The binder covers a largely helical surface on the core-binding domain of the tyrosine recombinase XerC from Brucella suis biovar 1, where hydrophobic side chains lie among arginines. The binder is a nanobody, and residues are numbered sequentially along each chain, not by an antibody scheme. All structures and outcomes here come from computation, not experiment.

Target: ADLAAAREEWLKSLKTMRRLSDNTLIAYERDTRQFLQFLTGHLGEPPSLKEIGNLRIADLRSFLANRRNDGAGARTLGRGLAGVRSLLRHLE

Starting nanobody: ELQLVESGGGLVQAGGSLTVSCAASGDDLILYDMGWSRQAPGKERELVAEIYVDGLARYADTVKGRFTISRDNAKNTLYLQMNSLKPEDTAMYYCAARDLVNIYRPFDHWGQGTQVTVSG

Predicted complex (target, then binder):
Amino acid sequence: ADLAAAREEWLKSLKTMRRLSDNTLIAYERDTRQFLQFLTGHLGEPPSLKEIGNLRIADLRSFLANRRNDGAGARTLGRGLAGVRSLLRHLE
Amino acid sequence: ELQLVESGGGLVQAGGSLTVSCAASGDDLILYDMGWSRQAPGKERELVAEIYVDGLARYADTVKGRFTISRDNAKNTLYLQMNSLKPEDTAMYYCAARDLVNIYRPFDHWGQGTQVTVSG
């Protein structure tokens, strides 16, 4: 399935389940969008579902380093990775 | 390479409380889901608690309401606060980690363990 459509379904399911505040949902949308934008540059092409399934911890380390270079602090980094982890769990 | 070292175990009376800690080095814990498992003599290792990068925690039914898992990413440290301890909680307690991209795989980074003994 298309990754963009899968991310939209993920966000919809989180809202329907009412387990997260509106602010958390906004953060998850933003943080995963930033992650996918990072991956496009990192991989040289927009990521597919197959490429998401092949991610390695080194890819996440690179994302973390990129965010730190942009001035993100520890709490911002944790929140960004929480959104990414939630998306990856959904795409299983 | 992620290394995990547990501490804080000891002897405690039934009904008492104890906190065990897990110090991590070699990598940032922020990249891992973390957990605590325990193994009593003659029994299989069992999951006690886990905490995900999003802060969600899950507990075994046998410890729910008594144990609290937490993490301090700035100190690269995982904690397990154990309250209302019972003799049945006596075990070697192990810190465990799984990297963020291997969400279906079992924990694959383990410490050496810290002994918790509950008497009475």

## Candidate 1

Q: The starting nanobody has no reliable pose, so its contacts are unknown. Is D27W in CDR1, with D99F in CDR3, predicted to be beneficial, detrimental or neutral?

A: Detrimental. Trading two acids for aromatics leaves the pose uncertain, so contacts cannot explain the loss. The starting design stays.

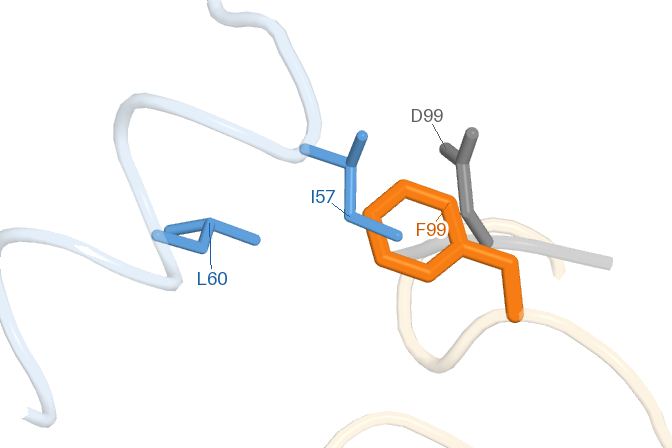
D99F near target I57 and L60, with the old side chain gray, the new one orange and target residues blue. The close-ups each come from a single predicted structure, whose polar contacts are dashed; some don't hold up in repeat predictions, and the text doesn't count them.

## Candidate 2

Q: D28 in CDR1 likewise has no known partner. In which direction does D28Y push predicted binding?

A: Nowhere; it stays about level. The tyrosine only grazes target R68, probably too lightly to matter, and is not kept.

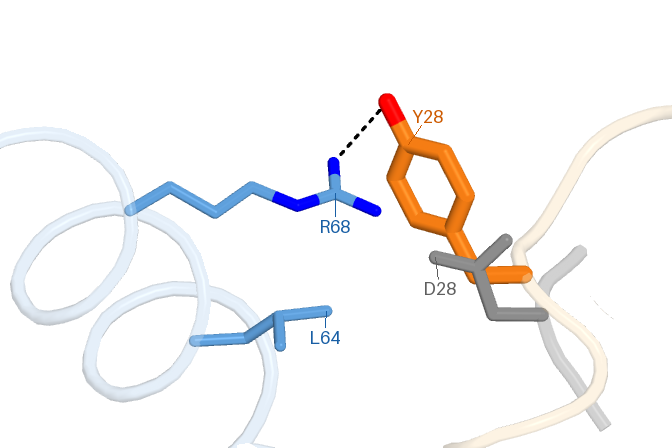
D28Y with target L64 and R68.

## Candidate 3

Q: Does D28E, together with D54G in CDR2, affect how the starting nanobody binds?

A: It seems to: predicted binding improves, making this the best design so far. E28 forms a salt bridge with target R68, and G54 brushes target G78 and A82. The longer acid may reach the arginine better, or glycine may ease a tight fit, but their effects cannot be separated.

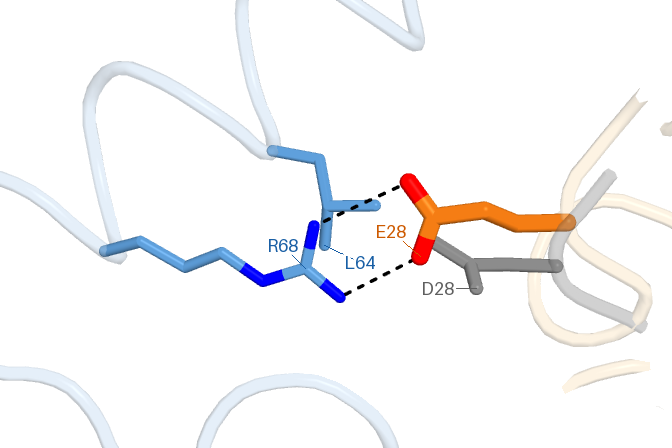
D28E with target L64 and R68.

## Candidate 4

Q: Y32 in CDR1 lightly touches target I57 and R61. Does Y32W bring stronger binding than the best design so far?

A: No, modelled binding weakens, and Y32 stays. Tryptophan makes no lasting target contact, perhaps because its larger ring fits poorly here.

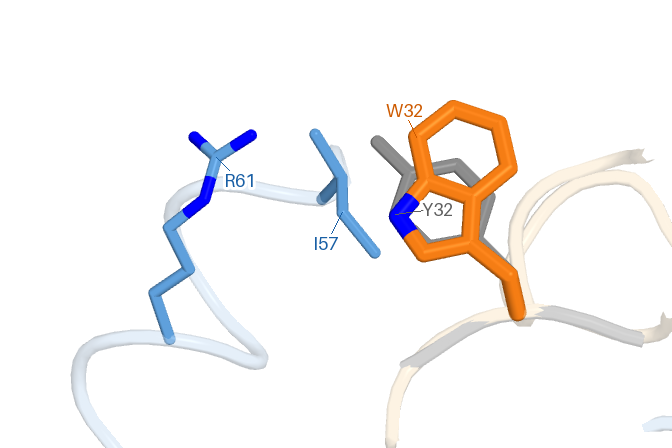
Y32W with target I57 and R61.

## Candidate 5

Q: In CDR3, I103 rests against target R85 and R89, and Y104 against target E92. Is I103W with Y104L beneficial, detrimental or neutral?

A: Strongly detrimental in the prediction, so both are dropped. No reliable pose remains. Added bulk at 103 or the lost ring at 104 could be responsible.

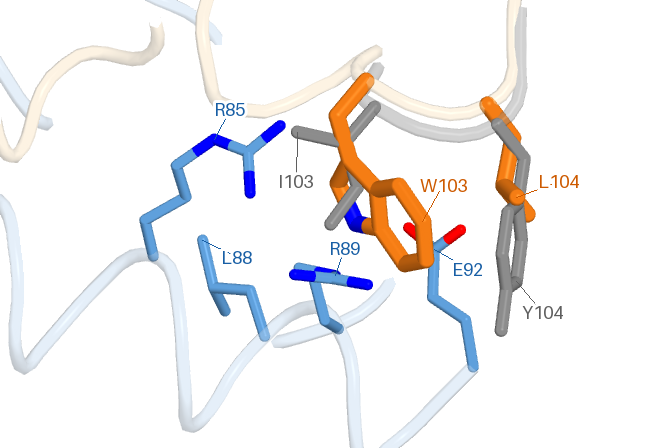
I103W and Y104L with target R85, L88, R89 and E92.

## Candidate 6

Q: N102 in CDR3 has no consistent contact with the target. Which way does N102S push computed binding?

A: Upward, and S102 joins the best design so far. Serine has no consistent target contact either, so the contacts leave this gain unexplained.

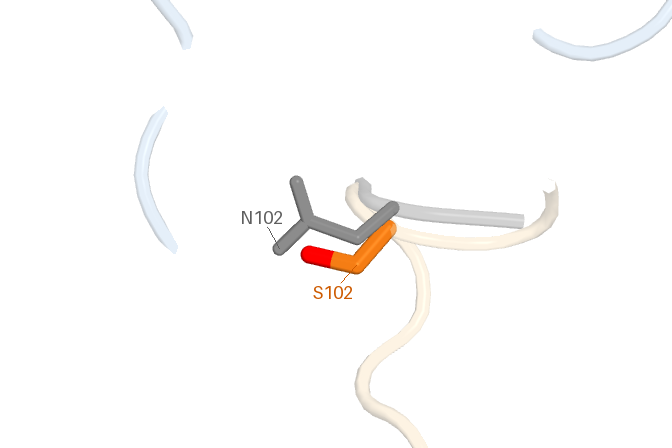
N102S, with no target residue close enough to draw.

## Candidate 7

Q: I30 in CDR1 lies against target L77 and L81, while I103 now only grazes target R89. Do I30F and I103V affect binding?

A: They seem to: predicted binding falls sharply, and neither is kept. The pose becomes uncertain. A rigid ring may crowd the target's leucines, though the shorter valine could also contribute.

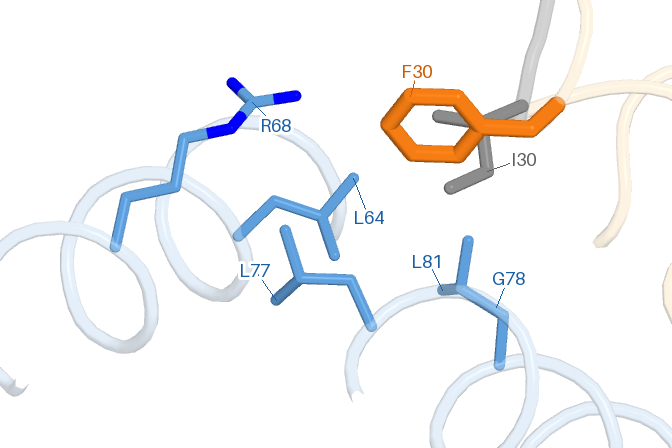
I30F with target L64, R68, L77, G78 and L81.

## Candidate 8

Q: D33 in CDR1 sits against target R85 and forms a salt bridge with it. Does D33M produce stronger binding than the best design so far?

A: No, binding is predicted to be far weaker, and D33 stays. The nanobody can no longer be placed reliably. Since this substitution comes alone, the lost charge pairing is the likely cause.

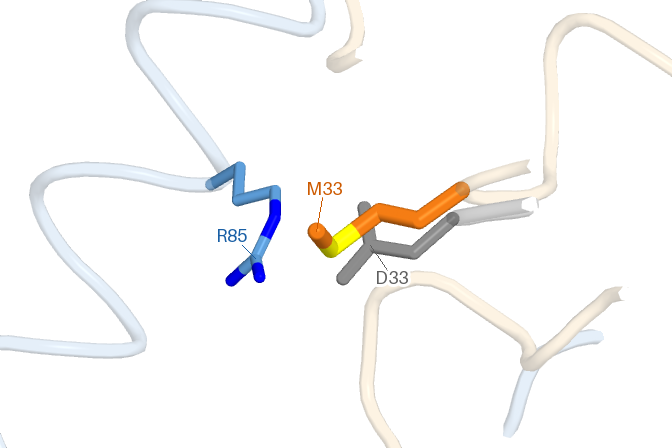
D33M with target R85.

## Candidate 9

Q: G54 brushes target G78 and A82, L100 in CDR3 packs against target L60 and R85, and I103 grazes target R89. Are G54L, L100I and I103R together beneficial, detrimental or neutral?

A: Detrimental, by a wide predicted margin, and the set is discarded. No dependable pose emerges. Leucine may be too large at 54, or target arginines may repel R103, but no single substitution can be blamed.

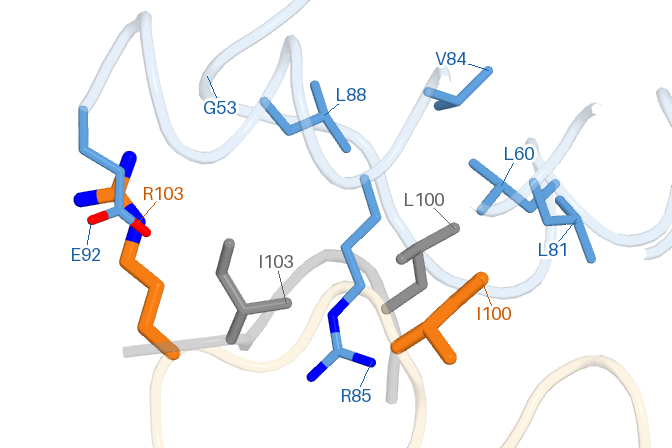
L100I and I103R with target residues including L60, R85, L88 and E92.

## Candidate 10

Q: E28 pairs with target R68, and L100 contacts target L60 and R85. In which direction do E28N and L100F push predicted binding?

A: Steeply downward, so neither is kept. The pose is unresolved. Asparagine lacks the charge for a salt bridge, and phenylalanine may overfill the space at 100.

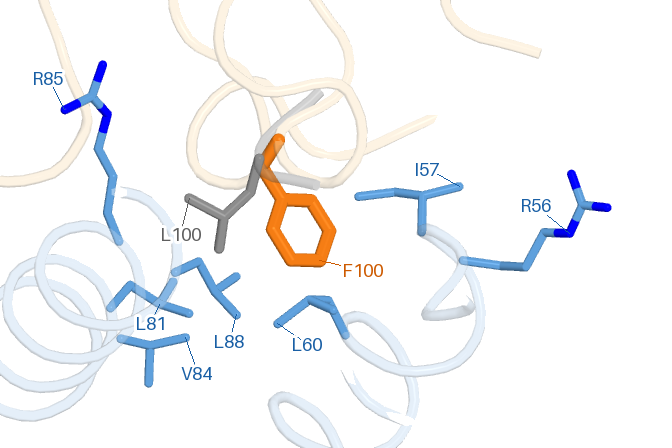
L100F, overlaid on the earlier design's pose, with target residues including L60, R85 and L88.

## Candidate 11

Q: G54 lies by target G78 and A82, and L100 on target L60 and R85. Do G54I and L100V affect binding?

A: Apparently so: modelled binding weakens greatly, and both are dropped. There is no trustworthy pose. Isoleucine might crowd the target helix, or valine might be too short to replace leucine's packing.

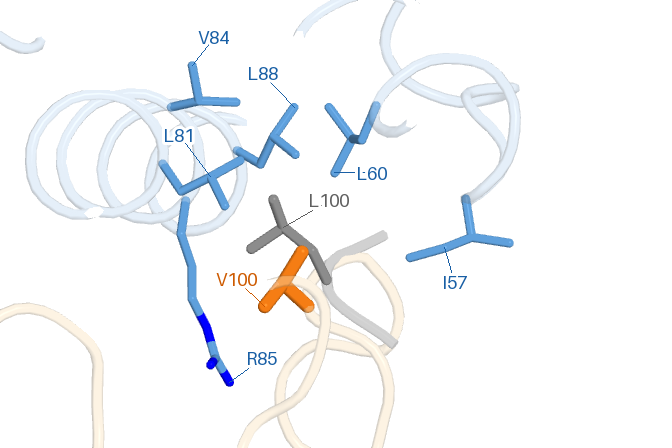
L100V with target residues including L60, R85 and L88.

## Candidate 12

Q: D27 forms a salt bridge with target R61, and I103 grazes target R89. Do D27N and I103F give stronger binding than the best design so far?

A: No, predicted binding weakens, and neither carries forward. N27 still lies against target R61, and F103 meets target E92. Neutral packing probably fails to replace the salt bridge, although the ring may carry its own cost.

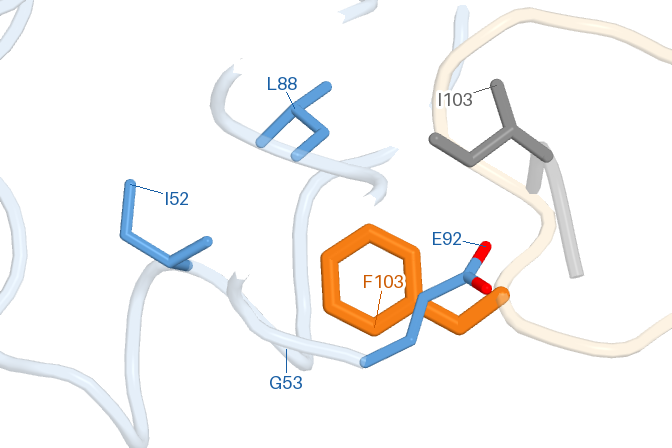
I103F with target I52, G53, L88 and E92, the old binder overlaid on the new pose.

## Candidate 13

Q: Starting from those same contacts with target R61 and R89, is D27Y with I103Q beneficial, detrimental or neutral?

A: Heavily detrimental, as computed, so both are discarded. Y27 leans on target I57 and R61, while Q103 just reaches target E92. The loss of both a salt bridge and a hydrophobic side chain may explain the drop.

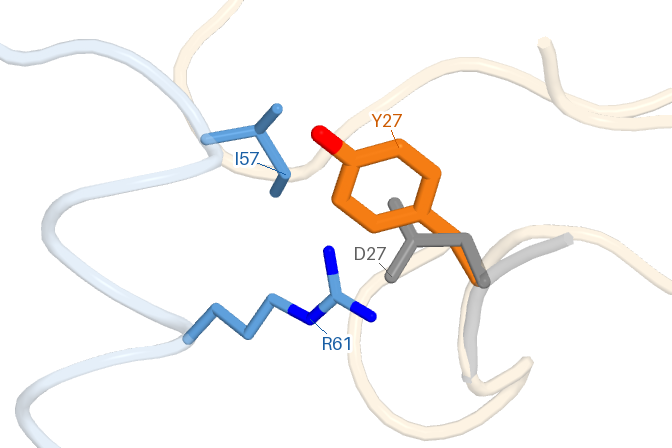
D27Y with target I57 and R61.

## Candidate 14

Q: In CDR3, L100 contacts target L60 and R85, V101 rests on target L55, R56 and L60, and Y104 now only brushes target E92. Which way do L100I, V101L and Y104R push predicted binding?

A: Upward, and all three enter the best design so far. I100 adds target L88 to its partners, and L101 keeps those of valine. R104 packs against target R89 and E92, with a hydrogen bond to the R89 backbone and a salt bridge to E92. These gains plausibly outweigh repulsion from the nearby R89 side chain, but the credit belongs to the set.

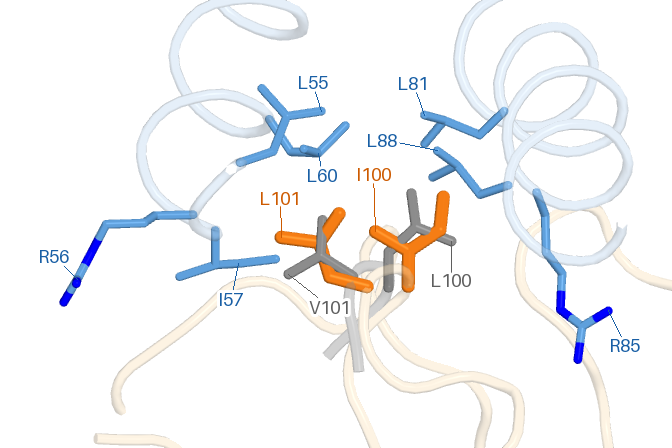
L100I and V101L with target residues including L55, R56, L60, R85 and L88.

## Candidate 15

Q: D33 still pairs with target R85. With CDR3 revised, does D33M affect binding?

A: It seems to: predicted binding is far weaker, and D33 stays. The pose again becomes uncertain, suggesting that the new CDR3 contacts cannot stand in for this salt bridge.

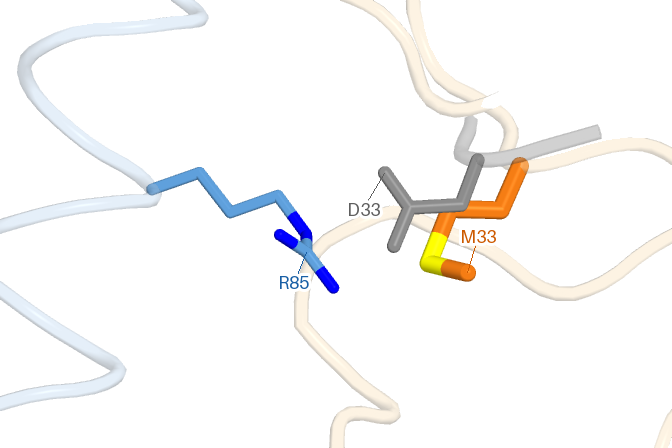
D33M beside target R85.

## Candidate 16

Q: D33 bridges to target R85, and I103 now packs against target R85, L88 and R89. Does D33M with I103T bring stronger binding than the best design so far?

A: No, computed binding drops steeply, and neither is kept. No reliable pose is found. D33M alone does similar damage, so threonine's effect is unknown.

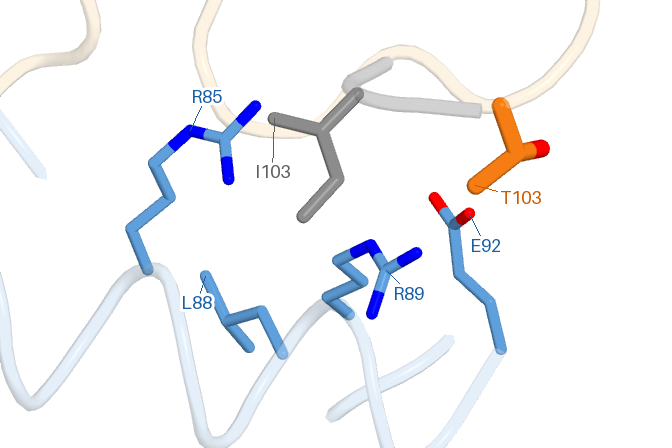
I103T, overlaid on the earlier design's pose, with target R85, L88, R89 and E92.

## Candidate 17

Q: D33 pairs with target R85, Y52 in CDR2 lies against the same arginine, and D99 contacts target I57. Are D33M, Y52D and D99S together beneficial, detrimental or neutral?

A: Detrimental in the prediction, so none is kept. M33 packs against target R85 without a salt bridge, D52 finds no steady partner, and S99 only grazes target I57. Binder V53, I100 and I103 gain contacts with target A82, L81 and E92, respectively, while L31 loses target R61 and L81, and I100 loses target L88. The rearranged packing apparently does not make up for the lost interactions.

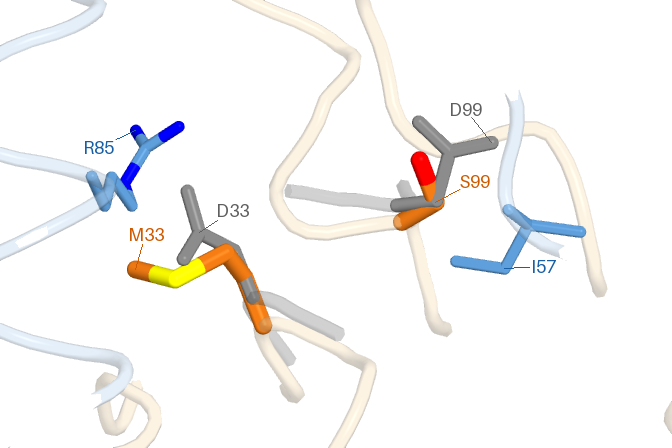
D33M and D99S with target I57 and R85.

## The overall best design

Candidate 14 is the overall best, carrying D28E, D54G, L100I, V101L, N102S and Y104R. It is predicted to bind far better than the start, with moderate confidence in the modelled interface.

Final nanobody: ELQLVESGGGLVQAGGSLTVSCAASGDELILYDMGWSRQAPGKERELVAEIYVGGLARYADTVKGRFTISRDNAKNTLYLQMNSLKPEDTAMYYCAARDILSIRRPFDHWGQGTQVTVSG

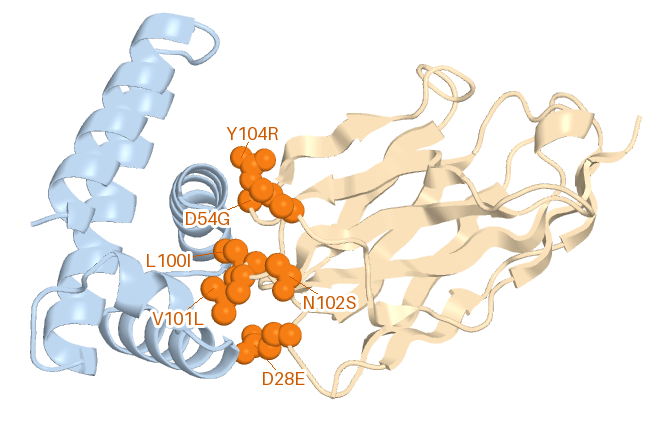
The final complex, with the target pale blue, the binder pale orange and side chains that differ from the start as orange spheres.

## What this target wants

The predictions favor acids at binder positions 27, 28 and 33, facing target R61, R68 and R85, respectively. The evidence is clearest for D33, whose salt bridge is the only one removed in isolation. R104 supplies the opposite pairing, with target E92.

Between these charges, they favor aliphatic side chains: I30 and L31 around target L81, I100 and L101 around target L60, and I103 by target L88. Y52 adds aromatic packing against target R85. Glycine appears to suit position 54, and serine helps at 102 for reasons the contacts do not reveal.

They argue against neutralizing those three acids or placing tryptophan at 32. Bulky residues at 54, phenylalanine at 30 or 100, valine at 100 and replacements for I103 also look unfavorable, though each appears only alongside other substitutions.